Side-chain replacements in an antibody Fv designed against a lipoyl-binding domain

The target is a lipoyl-binding domain-containing protein from Lacticaseibacillus saniviri: MAYFWQEEQADGTTKLGLTTEAQEELGQIKFVDLPDIGDQVTVDEPLFAVEAEKAVLDLDSPITGQVMQVHAALADQPELLNDMSQKQNWVVTVKQPK

The starting Fv, with VH and VL each numbered sequentially, is: VH: EVQLQESGPSLVKPSQTLSLTCSVTGDSSTSRISSWIRKFPGNKLEYMGYIFYSGYTSYHPSLKSRISITRDTSKNQYYLQLNSVTTEDTATYYCARNLGRYWGQGTSVTVSS VL: DIVLTQSPATLSVTPGDSVSLSCRASQSVSYYLHWYQQKSHESPRLLIKYASTLMSGIPSRFSGSGSGTDFTLSINSVETEDFGMYFCQQNYTAAITFGGGTKLEIK

Predicted structure:
């Protein structure tokens, strides 16, 4: 299952957020553990962690690169990941290596 | 290369508290969930609980009254406390990351008078 | 707790045989089921994540299948280094559990 939608940004980074399929599979997100800006993430290795109504897991990154932005509001409002809007259910932006 | 190493006593008396340390070295960007798992005599595994990098914890219900998992991010260490141990807590204790993707070598703990 | 029941408890085989190990969950765990190998005097090693995804560095003779409540780990042409314990594990709930294990031993 694809947990993340991907959207290319004008600055060349890729934004990652939670797909509708992932929202339905996980249910209500209770807690998220976000990476820090500057962290390296690797395709098929953990990107961030969740505890949700229906699962607890590290969610693997679909891409390799450096975290450039983090949706910091998720620390206090993890339910934003259940929002239908991509403006709210995003997690990070990642700069891929050239 | 993530490396985990358990440390602590190999012998604990009944009713005492078992305290173990997991020391983590290597790349810290791969996983944000650290866990304690134990293996009993007879090859039975029990997932004891986990802690997120932020400090959020969750414990197996059967242990919830006597377990504590904590961490010190400045030392890159995670800790297990298990209160009021009995001989049934005799096991090999493992720390793990990514819910079991990476394991320490294990430390054998015997609970005996 | 979600109980994971592994069968058989022991499987005695000759190298070259192909085998299947069963893991059954007491309620659906979707695909949040993982397989570990533990050889004598070693720590467990993750073989298969999410029912069927083979971990990097694990030989292709290992495969996993199933979803919901019924899962299978298959080893095509067992090699001598494959003998040991095999465990399934679910993380569909915060109360993470392991199966009781299957011992794969030389006949």
């Amino acid at each position: 299952m694809a947990y993340f939608w991907q959207e290319e940004q004008a600055d060349g980074t890729t934004k990652l957020g939670l797909t509708t399929e992932a929202q339905e599979e996980l249910g209500q997100i209770k807690f998220v553990d976000l990476p820090d800006i500057g962290d390296q993430v690797t395709v098929d290795e953990p990107l961030f962690a969740v505890e949700a109504e229906k699962a607890v897991l590290d969610l693997d990154s679909p891409i390799t690169g450096q975290v450039m932005q983090v949706h910091a509001a998720l620390a206090d409002q993890p339910e934003l990941l259940n929002d239908m809007s991509q403006k709210q259910n995003w997690v990070v932006t990642v700069k891929q290596p050239k | 290369e993530v490396q985990l190493q358990e440390s602590g006593p190999s012998l604990v008396k009944p009713s005492q508290t078992l305290s173990l340390t997991c020391s983590v070295t290597g790349d810290s960007s791969t996983s944000r969930i650290s866990s304690w798992i134990r293996k009993f005599p007879g090859n039975k595994l029990e997932y004891m609980g986990y802690i997120f990098y932020s400090g959020y914890t969750s414990y197996h219900p059967s242990l919830k009254s006597r377990i504590s998992i904590t961490r010190d991010t400045s030392k890159n260490q995670y800790y297990l406390q298990l209160n009021s141990v009995t001989t049934e807590d005799t096991a090999t204790y493992y720390c793990a990351r990514n819910l079991g993707r990476y394991w320490g070598q294990g430390t054998s703990v015997t609970v005996s008078s | 707790d979600i109980v994971l029941t592994q069968s058989p408890a022991t499987l005695s085989v000759t190298p070259g045989d192909s085998v299947s190990l069963s893991c059954r969950a007491s309620q659906s765990v979707s695909y949040y089921l993982h397989w570990y190998q533990q050889k004598s005097h070693e720590s467990p090693r993750l073989l298969i994540k999410y029912a069927s995804t083979l971990m990097s560095g694990i030989p292709s003779r290992f495969s996993g299948s199933g979803s919901g409540t019924d899962f299978t780990l298959s080893i095509n042409s067992v090699e001598t280094e494959d003998f040991g314990m095999y465990f399934c594990q679910q993380n569909y709930t915060a109360a993470i559990t392991f199966g009781g294990g299957t011992k794969l031993e030389i006949k």

All structures and binding changes here come from a model's assessment of each variant's interface, not from measurement.

What happens when VH Phe52, in CDR-H2, is changed to Tyr?

Prediction: The replacement is deleterious. Phe52 lies across target strand residues Phe31, Asp33, Ala49, Val50, Glu51 and Val56, whereas the mutant cannot be placed reliably on the target. Tyrosine adds only a hydroxyl, which suggests that this site has little room or no partner for a polar tip. The starting design remains the running best.

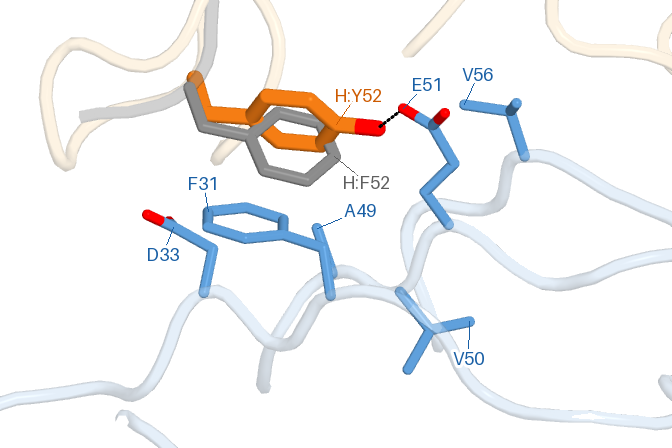
VH Phe52 to Tyr near target Phe31, Ala49, Glu51 and Val56, with the old side chain gray, the new one orange and target residues blue. Only one of the repeated predictions is pictured each time, with dashes for its possible hydrogen bonds; the text counts only contacts that most of the models share.

How does the Fv respond to VH Asn98 to Phe, in CDR-H3, together with VL Tyr92 to Glu, in CDR-L3?

Prediction: The pair is neutral and is not kept. Phe98 retains the contact with target Asp58 and also reaches Pro46, although VH Arg32 loses its salt bridge to target Asp33. Glu92, like the tyrosine, rests against target Lys54 and forms a backbone hydrogen bond with Ala55, an interaction that needs no particular side chain.

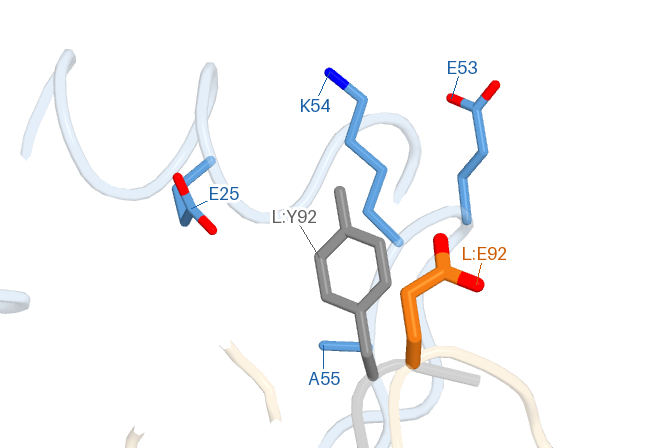
VL Tyr92 to Glu, with target Glu53, Lys54 and Ala55.

What follows from combining VH Phe52 to Trp with VL Ile96 to Asp, in CDR-L3?

Prediction: Binding is greatly diminished, and the model finds no dependable arrangement of the complex. Tryptophan may be too bulky for the surface that phenylalanine covers, while aspartate puts a charge where Ile96 touches the nonpolar target Val56. Either or both could be responsible, and neither is kept.

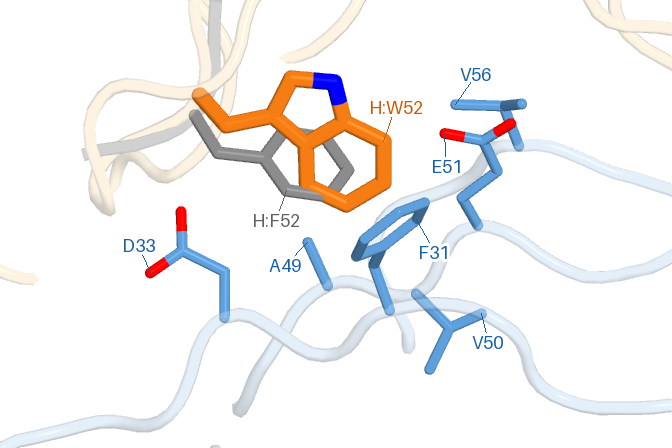
VH Phe52 to Trp, with target Phe31, Ala49, Val50, Glu51 and Val56.

What does VL Ile96 to Ser do on its own?

Prediction: The mutant binds more weakly and is set aside. With no well-defined complex, its contacts cannot be inspected, but a small polar serine probably cannot cover target Val56 as isoleucine does. A preference for a hydrophobic side chain here would also fit the aspartate result.

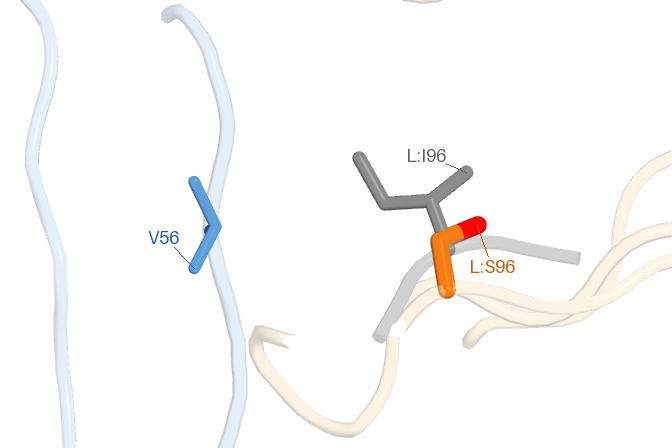
VL Ile96 to Ser, with target Val56.

How does VH Arg32 to Ile, in CDR-H1, fare alongside VL Asn91 to Met, in CDR-L3?

Prediction: The combination is neutral, so the running best stands. Arg32 makes a salt bridge to target Asp33 and hydrogen bonds to Leu34 and Asp58; Ile32 gives these up and leans on Pro46, while VH Ile33 takes over the bond to Asp58. Met91 loses the side-chain hydrogen bond to target Val56 but preserves the backbone pairing and meets Leu57. New nonpolar contacts may offset the lost polar ones.

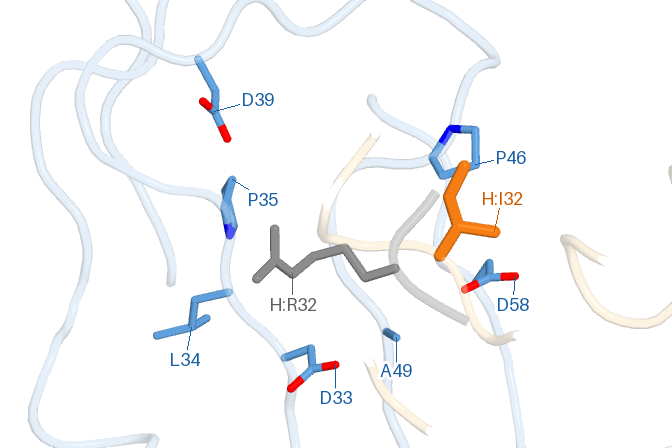
VH Arg32 to Ile, with target Asp33, Leu34, Pro46 and Asp58.

What is the effect of VL Lys49 to Met, in the framework?

Prediction: Binding is essentially unchanged, and lysine stays. Its salt bridge to target Asp60 disappears, and methionine finds no lasting contact. However, VH Arg101 switches from target Glu45 to Asp60, so a neighboring positive charge may be compensating.

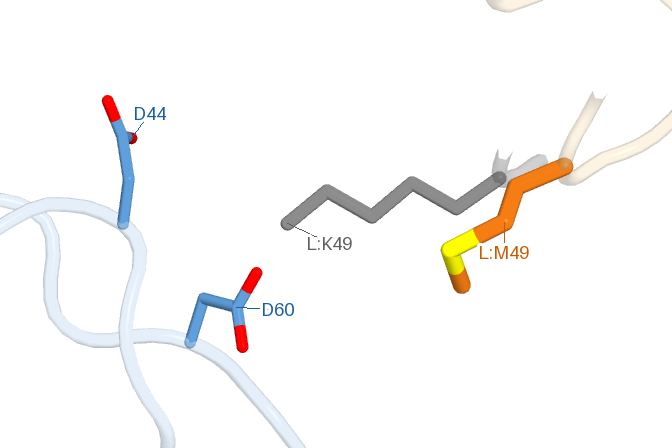
VL Lys49 to Met, with target Asp44 and Asp60.

What if VH Phe52 is changed to Arg?

Prediction: This replacement is strongly deleterious and is dropped. The model can no longer settle on a binding position. Although target Asp33 and Glu51 are acidic, a flexible, charged side chain is probably a poor substitute for a flat ring over Phe31, Ala49 and Val50.

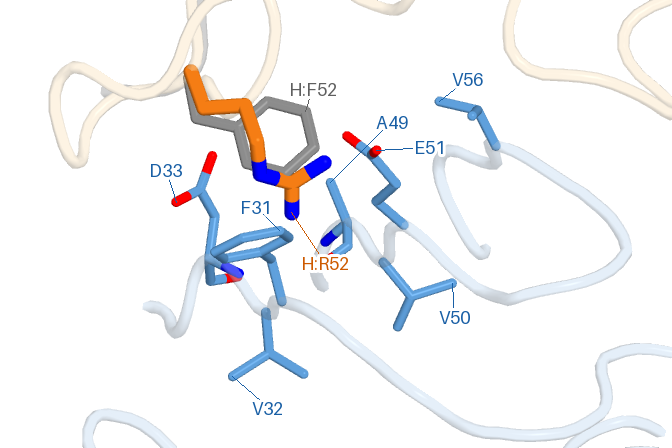
VH Phe52 to Arg, with target Phe31, Asp33, Ala49, Val50 and Glu51.

How does VH Tyr50 to Gln, in CDR-H2, affect the complex?

Prediction: It diminishes binding, so tyrosine is retained. Tyr50 both hydrogen bonds to target Glu51 and lies against Val56, while the mutant's placement is uncertain. Glutamine can donate a hydrogen bond, but it likely lacks the reach and ring surface to do both jobs.

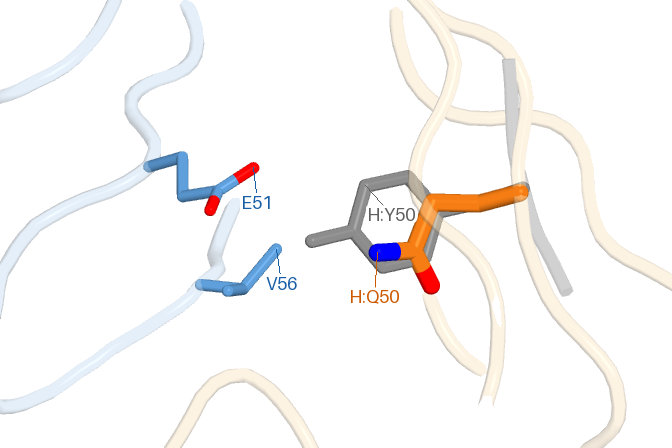
VH Tyr50 to Gln, with target Glu51 and Val56.

What comes of VH Tyr102 to His, in CDR-H3?

Prediction: The replacement is neutral and is not adopted. Tyrosine only grazes target Glu45, and histidine makes no persistent contact. VH Arg101 gains a salt bridge to target Asp60 without evident benefit. Position 102 seems too peripheral for this exchange to matter.

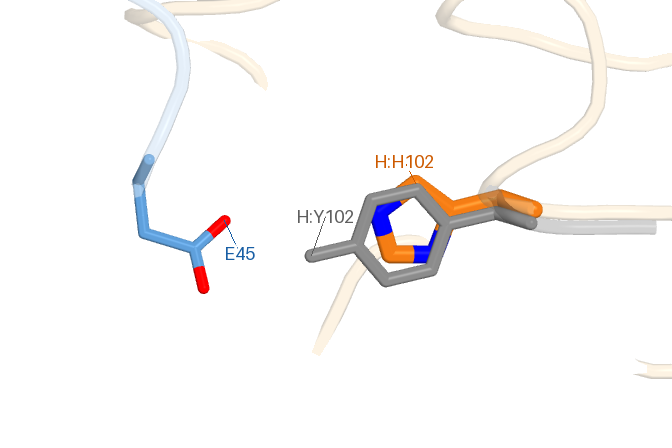
VH Tyr102 to His, with target Glu45.

What happens with VH Ser54 to Asn, in CDR-H2?

Prediction: The mutant binds more tightly and becomes the running best. Serine offers only a backbone hydrogen bond to target Asp33. Asparagine keeps it, lies against Asp33 and adds a hydrogen bond to the backbone of target Val32, which VH Phe52 now also touches. The longer amide appears well suited to this strand's exposed backbone, enough to outweigh the loss of the salt bridge from VH Arg101 to target Glu45.

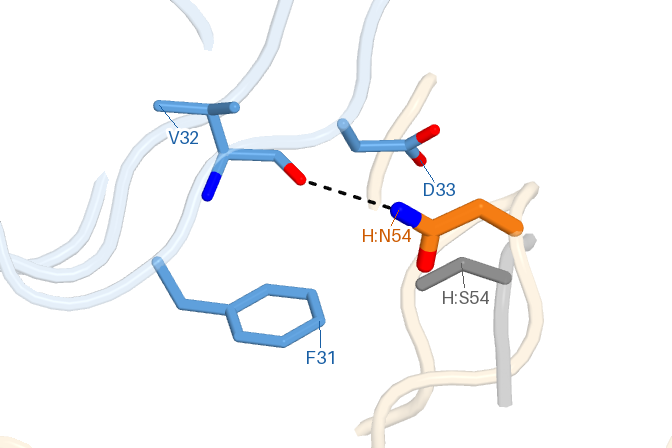
VH Ser54 to Asn, with target Phe31, Val32 and Asp33.

With Asn54 in place, what is the result of VH Arg32 to His plus VH Tyr56 to Phe, in CDR-H2?

Prediction: The pair is deleterious and is discarded. His32 only brushes target Asp33, Ala49 and Asp58, without arginine's salt bridge and hydrogen bonds. Phe56 still contacts target Phe31 and Glu51 but has no hydroxyl to bond with Glu51. VL Tyr32 also loses a hydrogen bond to target Glu25. Since the earlier mutant with Ile32 was neutral, losing arginine is not clearly the cause.

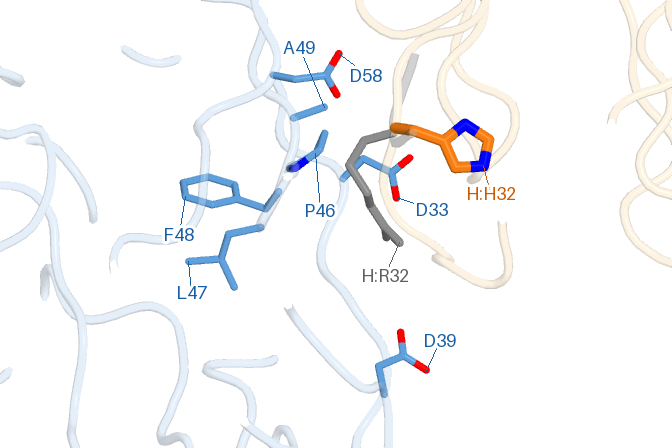
VH Arg32 to His, with target Asp33, Phe48, Ala49 and Asp58.

How does the running best respond to VH Asn98 to Leu with VL Tyr32 to Phe, in CDR-L1?

Prediction: Together they diminish binding, and neither is carried forward. Leu98 trades contact with target Asp58 for Val56 and Leu57. Phe32 stays against target Glu25 and Ala55 and touches Leu57, but cannot hydrogen bond to Glu25, which sits in a helix. Leaving that carboxylate without its partner is a plausible cost, though the two replacements are not separated.

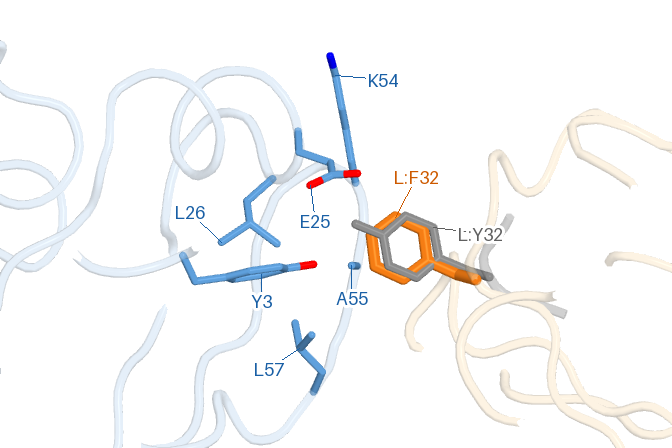
VL Tyr32 to Phe, with target Glu25, Ala55 and Leu57.

What does VH Phe52 to Val do?

Prediction: The mutant binds far more weakly, with no trustworthy model of the complex, and is rejected. Valine is nonpolar but presumably too short to span target Phe31 to Asp33 and Ala49 to Glu51. Taken with the tyrosine, tryptophan and arginine mutants, this suggests that the site selects for phenylalanine's shape as well as its hydrophobicity.

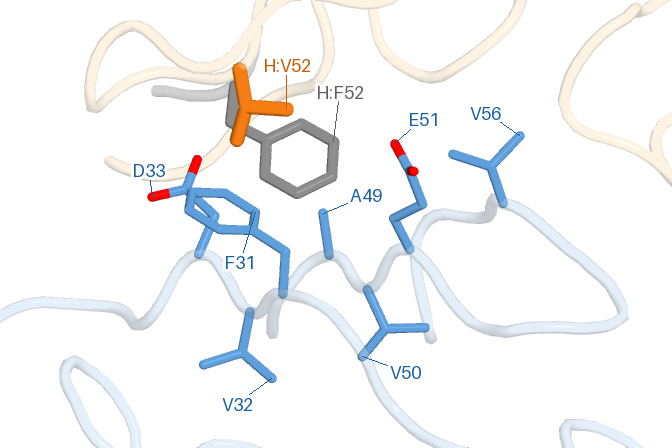
VH Phe52 to Val, with target Phe31, Val32, Ala49, Val50 and Glu51.

What is the effect of VH Tyr56 to His together with VL Tyr31 to Arg, in CDR-L1?

Prediction: The pair is beneficial, and both replacements join Asn54 in the running best. His56 preserves the contacts with target Phe31 and Glu51, including the hydrogen bond to Glu51 that phenylalanine could not make. Tyr31 only skims target Met1, Tyr3 and Glu25, whereas Arg31 hydrogen bonds to Tyr3 and forms a salt bridge with Glu25. The new charge pair is an attractive explanation, but neither replacement is tested alone.

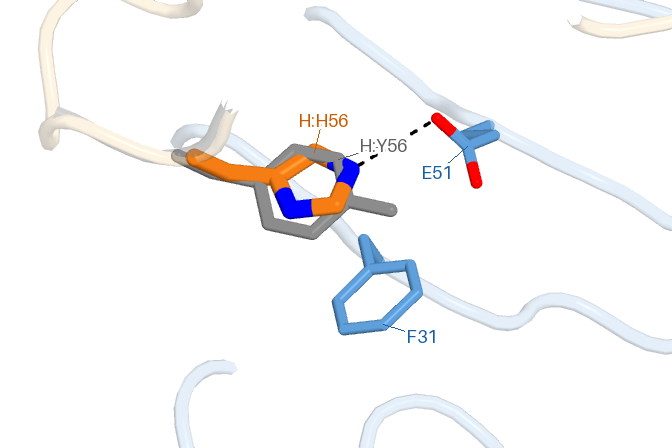
VH Tyr56 to His, with target Phe31 and Glu51.

On that background, what happens when VL Tyr32 is changed to Gln?

Prediction: The replacement boosts binding and is added to the running best. Glutamine keeps the hydrogen bond to target Glu25 and the contact with Ala55. It lets go of target Leu57, which VH Ile33 now touches. Since the mutant carrying Phe32 kept the ring but lost the bond, this position seems to need a hydrogen-bond donor more than an aromatic surface. Why glutamine should surpass tyrosine is less clear from the contacts.

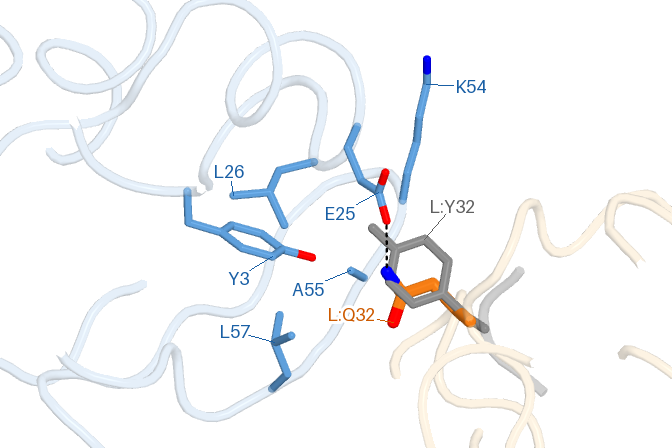
VL Tyr32 to Gln, with target Glu25, Ala55 and Leu57.

How does VH Ser29 to Gly, in CDR-H1, affect binding?

Prediction: It is neutral, and serine stays. Neither residue keeps up a contact with the target, so removing the side chain has little to disturb.

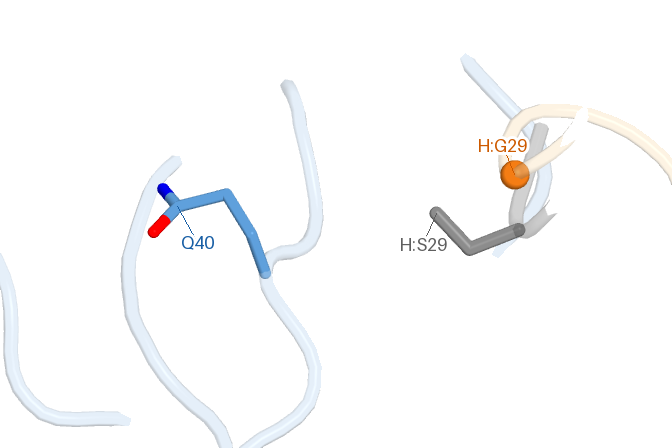
VH Ser29 to Gly, with target Gln40.

What if VH Ser29 to Gly is combined with VL Tyr92 to Phe?

Prediction: This mutant binds about as tightly as the running best and does not replace it. Gly29 again makes no stable contact, and Phe92 retains both the contact with target Lys54 and the backbone bond to Ala55. Hydrogen bonds from VH Ser31 to target Asp58 and from VH Arg32 to the backbone of target Asp33 lapse without apparent cost. As with Glu92, the tyrosine hydroxyl seems dispensable.

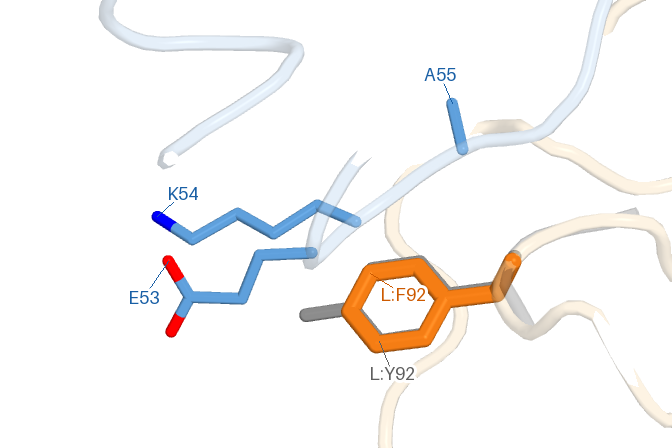
VL Tyr92 to Phe, with target Glu53, Lys54 and Ala55.

The best design overall carries VH Ser54 to Asn, VH Tyr56 to His, VL Tyr31 to Arg and VL Tyr32 to Gln. It is predicted to bind far more tightly than the starting Fv, with a confidently modelled interface.

Its sequence is: VH: EVQLQESGPSLVKPSQTLSLTCSVTGDSSTSRISSWIRKFPGNKLEYMGYIFYNGHTSYHPSLKSRISITRDTSKNQYYLQLNSVTTEDTATYYCARNLGRYWGQGTSVTVSS VL: DIVLTQSPATLSVTPGDSVSLSCRASQSVSRQLHWYQQKSHESPRLLIKYASTLMSGIPSRFSGSGSGTDFTLSINSVETEDFGMYFCQQNYTAAITFGGGTKLEIK

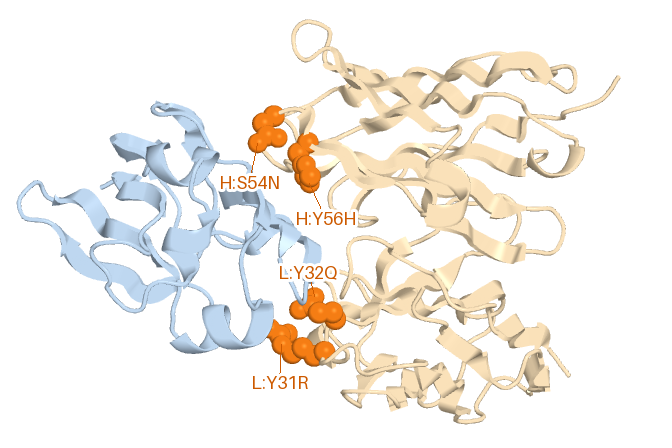
The final complex, with the target pale blue, the Fv pale orange and the side chains that differ from the start as orange spheres.

For this target, the predictions favor a closely fitting nonpolar center. VH 52 needs phenylalanine over the strands bearing target Phe31, Ala49 and Val50, and VH 50 favors tyrosine, which serves both target Val56 and Glu51. VL 96 is best left hydrophobic, although its contact with Val56 is not evident in the final model. VH Ile33, VH Leu99 and VL Tyr50 cover target Leu57, but are not themselves varied.

Around this center, the predictions favor hydrogen-bond donors: asparagine at VH 54 for the backbone of target Val32, glutamine at VL 32 for target Glu25, and a polar ring at VH 56 for target Glu51. Arginine at VL 31 is supported only in combination with VH His56, and its salt bridge does not persist in the final model. VL 91 and 92 pair with target Val56 and Ala55 through the backbone and seem to allow other side chains, as do the peripheral VH 29 and 102. The salt bridges from VH Arg32 and VL Lys49 appear replaceable when other contacts compensate.

The changes to avoid, by these predictions, are enlarging, shrinking or charging VH Phe52, removing the ring of VH Tyr50, making VL Ile96 polar and, less certainly, stripping away the donors that face target Glu25 and Glu51.